Fitting a nanobody to a histidine phosphatase family protein

This site on a histidine phosphatase family protein poses a problem of mixed chemistry. Leucine, valine and alanine side chains lie close to acidic groups, so a binder meets both greasy surface and charges that are costly to remove from water. The binder here is a nanobody of 124 residues. Every structure and every effect on binding comes from computation rather than experiment.

Target sequence: MLRHCGAVARTSAQDGEADRPLTAAGRVQAGLLADILAAYGPAAVLSSPSLRCMETVDPYCRRAGVAVEVVPALSEEGHAEQPGAAAELIKVLVADGTPVIVCTHRPVLPGLLAAVGRDAQPGRDHGELLLPGEFVALHVADGRVAAADRHAPYPTGG

Starting nanobody: QVQLVESGGGLVQAGDSLRVSCAGSGFLFIIYQMGWFRQAPGKEREFVASINIVGDTDYADSVRGRFTISRDNAESMMYLQMNSLKPEDTAVYYCAARIFSLDTRLRLSEVDYWGQGTQVTVSS

Computed backbone of the complex, before any changes:
């Protein structure tokens, strides 16, 4: 489960929320992320249709020679319309066991983690589980999550 | 490249059974809602059956109780078992796929990928 890399800030004058791109720092994060994700072996890629998610996974997809599967239920808008949909998607993926990268947004993530039985740790379950460019690698055995590793984003200064 | 390839069509007599199949490739089959549509000569393409990613099914009233949709995610296959066939079932049958949906019915306007179709002909 991957939260998109750093994106340009939302402003009251900005149209096209789905069209907010990564910052320059976010693109550097995405490039570095591709190497880290590749170390886990081949994976299919599912992404929110938002530009920031698509740009986050693009360096990996280009290097691995895989097409991204665009899943509207992983967007903030799709999640708002059907809050349980992304959770059902994750349950299907875990039961199947095919290696998959899922790129999504902060408000979608808590439901995904709860769906796989990796819900709240005391003091950390506030919907801010992952920073931009951060991911959790879920290790699946026999249709169940056996372990989880958290990968902090590459620092971009500050 | 996404491909949906139907097979199993043919000529049968009224009252017979027939099973048509759809093989999917080039995409992660398990996250797609799958369905069958059909088109008779001079008619618009119509919904027959669909099955979503959690196994929920829906059927057109004209086929309910006679047709059964199923999927085999391990083999990336979808099937339509057609029993008690009538001449009115004569059509080209199309495999259809829509990326992830929990809807029980697959609507024509929502289909992302189509197969090329397989002809089913039921003689009286």
């Amino acid at each position: 489960m991957l939260r998109h890399c750093g994106a340009v800030a939302r402003t009251s004058a900005q149209d096209g929320e789905a069209d907010r791109p990564l910052t320059a720092a976010g693109r550097v994060q995405a490039g570095l992320l591709a190497d880290i994700l590749a170390a886990y072996g081949p994976a299919a890629v599912l992404s929110s249709p938002s530009l920031r998610c698509m740009e986050t996974v693009d360096p990996y997809c280009r290097r691995a020679g895989v097409a991204v599967e665009v899943v509207p239920a992983l967007s903030e808008e799709g999640h708002a319309e059907q809050p349980g949909a992304a959770a059902e998607l994750i349950k299907v993926l875990v039961a199947d066991g095919t290696p998959v990268i899922v790129c999504t947004h902060r408000p979608v993530l808590p439901g995904l983690l709860a769906a796989v039985g990796r819900d709240a740790q005391p003091g950390r379950d506030h919907g801010e589980l992952l920073l931009p460019g951060e991911f959790v690698a879920l290790h699946v055995a026999d249709g169940r999550v056996a372990a989880a590793d958290r990968h902090a984003p590459y620092p971009t200064g500050g | 490249q996404v491909q949906l390839v139907e097979s199993g069509g043919g000529l049968v007599q009224a009252g017979d059974s027939l099973r048509v199949s759809c093989a999917g490739s080039g995409f992660l089959f398990i996250i797609y809602q799958m369905g069958w549509f059909r088109q008779a000569p001079g008619k618009e393409r119509e919904f027959v059956a669909s099955i979503n990613i959690v196994g929920d099914t829906d059927y057109a009233d004209s086929v309910r109780g006679r047709f059964t949709i199923s999927r085999d995610n391990a083999e990336s296959m979808m099937y339509l078992q057609m029993n008690s066939l009538k001449p009115e079932d004569t059509a080209v049958y199309y495999c259809a796929a829509r990326i992830f949906s929990l809807d029980t019915r697959l609507r024509l306007s929502e289909v992302d990928y189509w197969g090329q179709g397989t002809q089913v002909t039921v003689s009286s």

Numbering runs sequentially along each chain, without an antibody scheme. Each round makes replacements in the reference, the best nanobody so far, and is compared with it.

Round 1. What do I30V in CDR1 and V54F in CDR2 do?

Prediction: The design ranks better and becomes the reference. V30 keeps the contact with target D96 and adds V92, while F54 rests against target E88, which valine only grazed. Closer packing may explain the gain, but neither replacement can be credited alone.

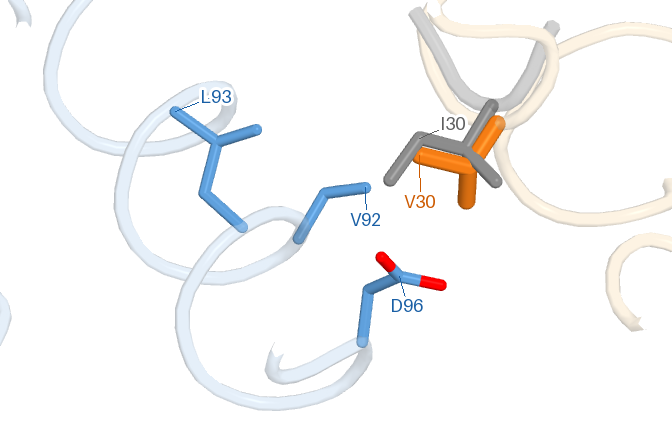
I30V is shown with the old side chain gray, the new one orange, and target V92, L93 and D96 blue. These views use one predicted model apiece and draw its polar contacts as dashes; the text goes by what most predictions agree on, which may be fewer bonds.

Round 2. How do V30T and F54G fare?

Prediction: They rank worse and are dropped. T30 forms a hydrogen bond to target D96 but loses V92, and glycine leaves no side chain to meet target E88. The new bond apparently does not repay the lost packing.

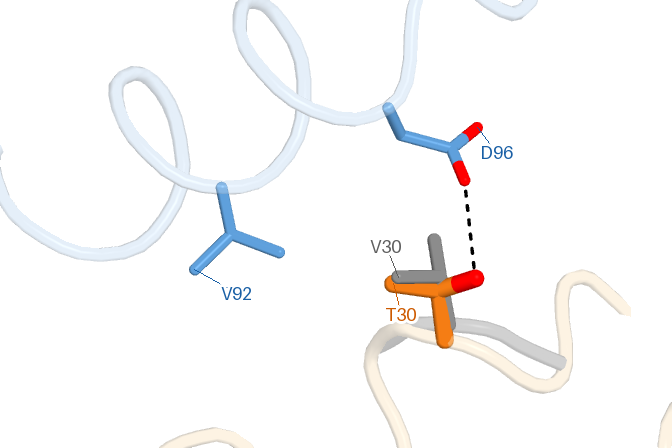
V30T is shown beside target V92 and D96.

Round 3. What follows from F100V and L102K in CDR3?

Prediction: The pair is predicted to destabilize the complex, so the reference stays. V100 retains target V71 and L89 but gives up A73 and A85. K102 makes hydrogen bonds to target Q82 and P83, yet loses leucine's contact with E88, despite carrying the opposite charge to that glutamate.

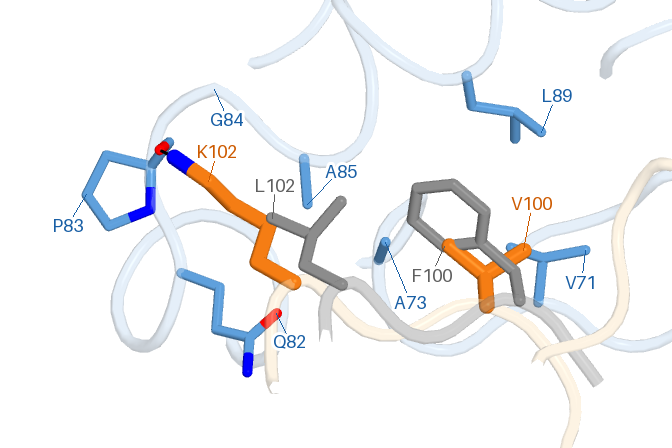
F100V and L102K appear with target V71, A73, Q82, P83, A85 and L89.

Round 4. What about I99F with L102Y?

Prediction: This design ranks far worse and is set aside. In CDR3, F99 keeps target V71 but loses E69. Y102 bonds to the backbone of target A85 and no longer touches E88. Rigid rings may fit less well here than branched aliphatic chains.

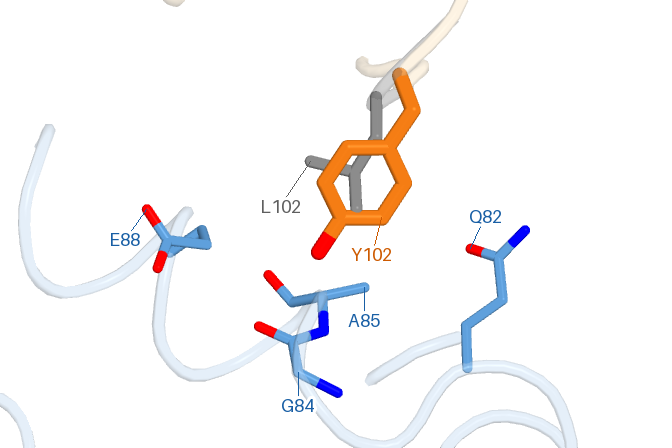
L102Y is drawn with target Q82, G84, A85 and E88.

Round 5. What happens when V30L accompanies F100V?

Prediction: Together they are predicted to stabilize the complex, and both enter the reference. Their own contacts shrink, L30 to target D96 and V100 to target L89, but binder L28, I31 and Y32 all gain packing against target E69. CDR1 may therefore sit more favorably. F100V also appeared in a losing pair, so its separate effect is unresolved.

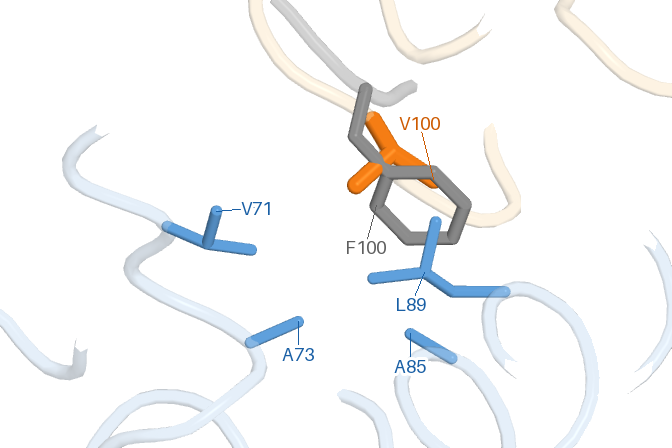
F100V is shown among target V71, A73, A85 and L89.

Round 6. How does the design respond to L28V and D103S?

Prediction: It ranks far worse, and neither is kept. In CDR1, L28 lies against target E69 and bonds to it through the backbone, whereas V28 merely brushes the surface. In CDR3, S103 loses aspartate's hydrogen bond to target Q82. Shorter side chains seem to loosen both loops.

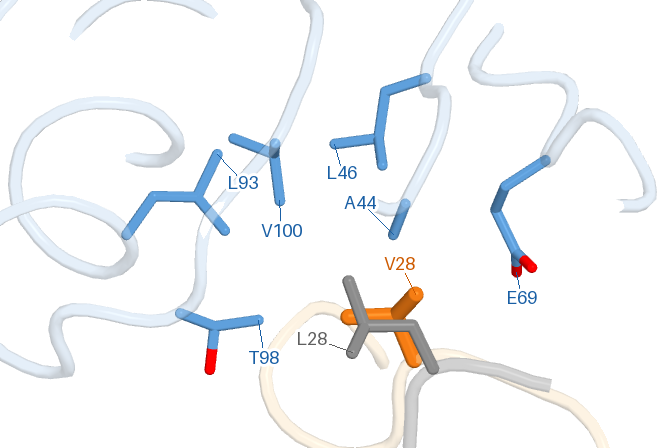
L28V appears with target residues including A44, L46 and E69.

Round 7. What comes of I31L and L102F?

Prediction: The pair ranks far worse and is discarded. In the reference, I31 of CDR1 touches target L46, E69 and L89, while L102 covers target Q82, G84, A85 and E88. The variant cannot be placed reliably on the target, so there are no new contacts to explain the result.

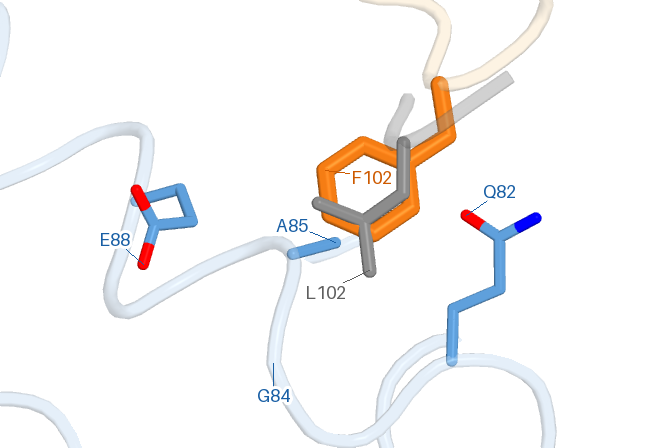
L102F is shown with target Q82, G84, A85 and E88.

Round 8. What does F54Y do alone?

Prediction: It is predicted to destabilize the complex greatly, so F54 stays. Tyrosine preserves packing with target E88 and V92 and adds a hydrogen bond to E88. However, binder I31 and Y32 lose packing with target E69, and binder I53 loses target L89. Accommodating the hydroxyl may shift the loops, or cost more in lost hydration than the bond returns.

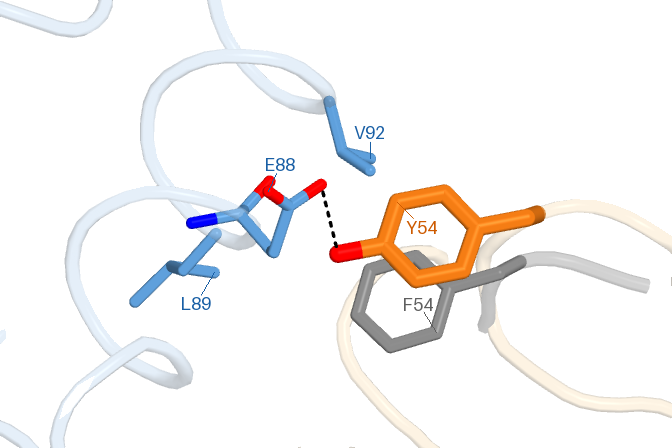
F54Y is drawn beside target E88, L89 and V92.

Round 9. How does Q33L in CDR1 compare?

Prediction: It ranks far worse and is rejected. Neither side chain holds a lasting contact with the target, yet binder L28, I31 and Y32 all lose packing against target E69. Glutamine may support the loop's shape from outside the interface.

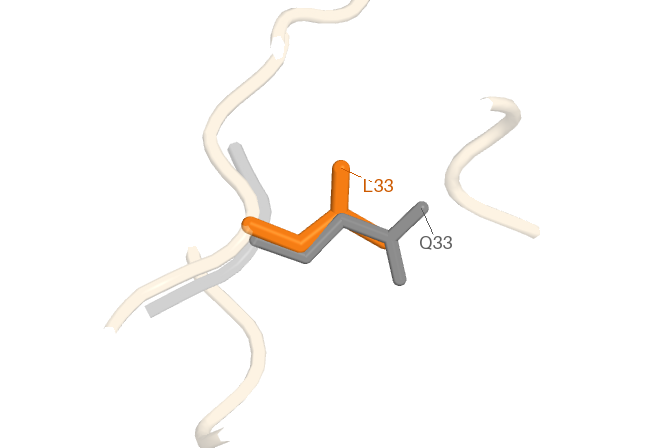
Q33L is shown with no target residue close enough to draw.

Round 10. What does L102Y do alone?

Prediction: A large destabilization is predicted, and L102 remains. Leucine spans target Q82, G84, A85 and E88, with a backbone hydrogen bond to Q82. Tyrosine engages only A85, even though it bonds to that residue's backbone. Binder I53 and I99 also lose contacts, suggesting that the ring disturbs the wider fit. This replacement could account for much of the loss in round 4.

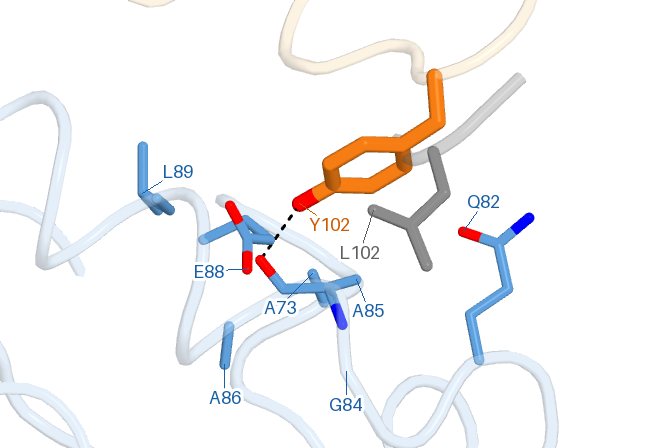
L102Y appears among target residues including Q82, G84, A85 and E88.

Round 11. Where do L30V and L102Q lead?

Prediction: The design ranks worse, leaving the reference unchanged. V30 still meets target D96. Q102 preserves much of leucine's footprint and adds a bond to the backbone of target G84, but loses E88. A polar tip may suit this spot poorly, although the two replacements are not tested separately.

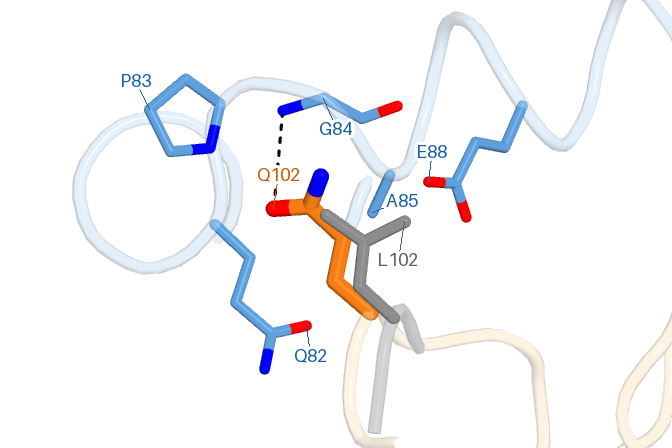
L102Q is shown with target Q82, P83, G84, A85 and E88.

Round 12. What is the effect of F54I?

Prediction: The ranking is about the same, and the reference keeps F54. Isoleucine holds target E88 but lets go of V92, which binder L30 now reaches. An aromatic ring thus seems dispensable if a sizeable nonpolar side chain takes its place.

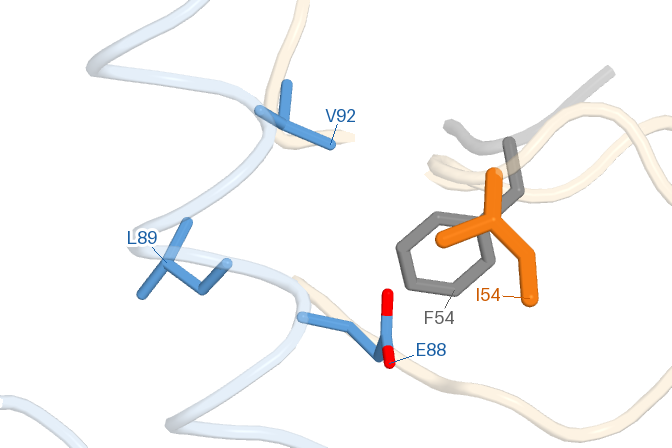
F54I is drawn with target E88, L89 and V92.

Round 13. How do L28I and I99G perform?

Prediction: They rank far worse and are not carried forward. I28 touches target L46 and E69 but lacks the backbone hydrogen bond to E69. G99 gives up isoleucine's packing with target V71 and P72, and may make CDR3 more flexible. Either change could drive the decline.

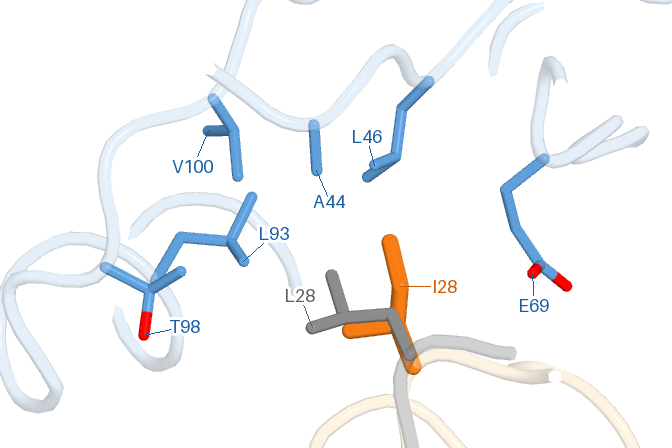
L28I is shown near target residues including A44, L46 and E69.

Round 14. What does S109G in CDR3 change?

Prediction: The ranking is essentially level, and S109 is retained. Neither residue engages the target steadily, which is consistent with a tolerant position away from the interface.

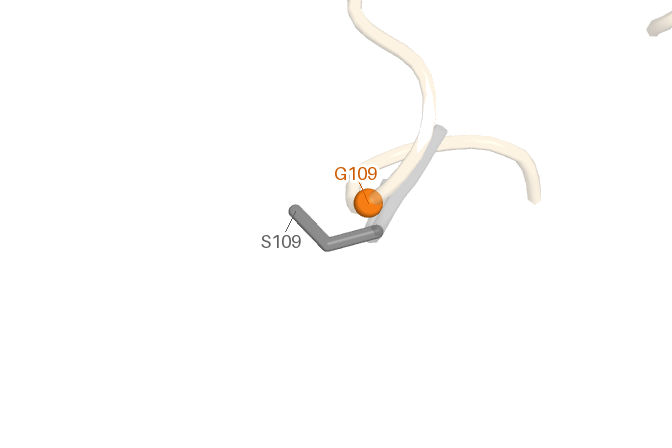
S109G appears with no target residue near enough to draw.

Round 15. What results from I53P in CDR2?

Prediction: It ranks better and joins the reference. Isoleucine lies against target L89 and V92, whereas proline only skims V92, so the contacts do not explain the gain. Proline's restricted backbone might favor a useful loop shape.

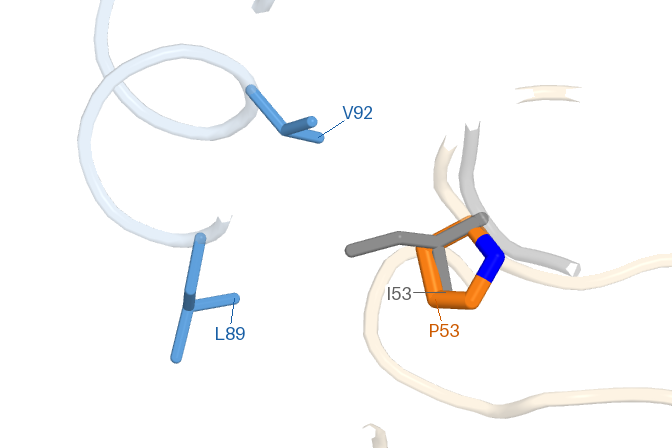
I53P is shown beside target L89 and V92.

The best design overall comes from round 15 and carries I30L, I53P, V54F and F100V relative to the start. It ranks far better than the starting nanobody, and its interface is predicted with confidence.

Final nanobody: QVQLVESGGGLVQAGDSLRVSCAGSGFLFLIYQMGWFRQAPGKEREFVASINPFGDTDYADSVRGRFTISRDNAESMMYLQMNSLKPEDTAVYYCAARIVSLDTRLRLSEVDYWGQGTQVTVSS

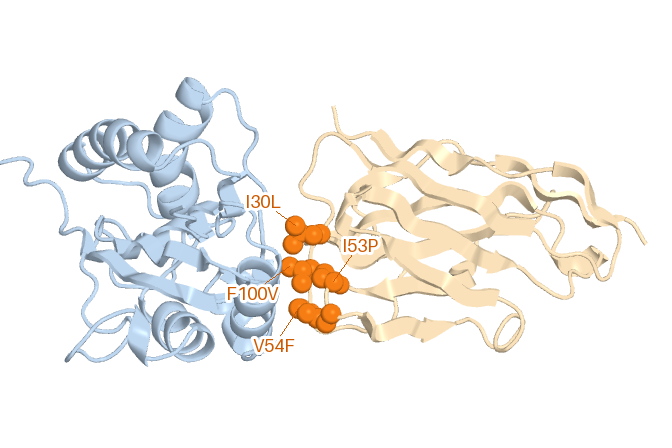
The whole final complex shows the target in pale blue, the binder in pale orange, and side chains that differ from the start as orange spheres.

The predictions favor nonpolar packing supported by a few well-placed hydrogen bonds. In CDR1, they favor L28, I31 and Y32 gathered around target E69, with L28's backbone and Y32 supplying the bonds, an aliphatic residue at 30 beside target D96, and glutamine kept at 33. In CDR2, they favor proline at 53 and phenylalanine or isoleucine at 54, against target E88. In CDR3, the preferred set is aliphatic I99 on target V71 and P72, V100 on target L89, and L102 reaching from target Q82 to E88, with D103 bonded to Q82.

They disfavor tyrosine at binder positions 54 and 102, leucine at 33, and the tested pairs that cut a contacting residue down to glycine. An extra hydrogen bond is no assurance of better predicted binding here when packing is lost along with it.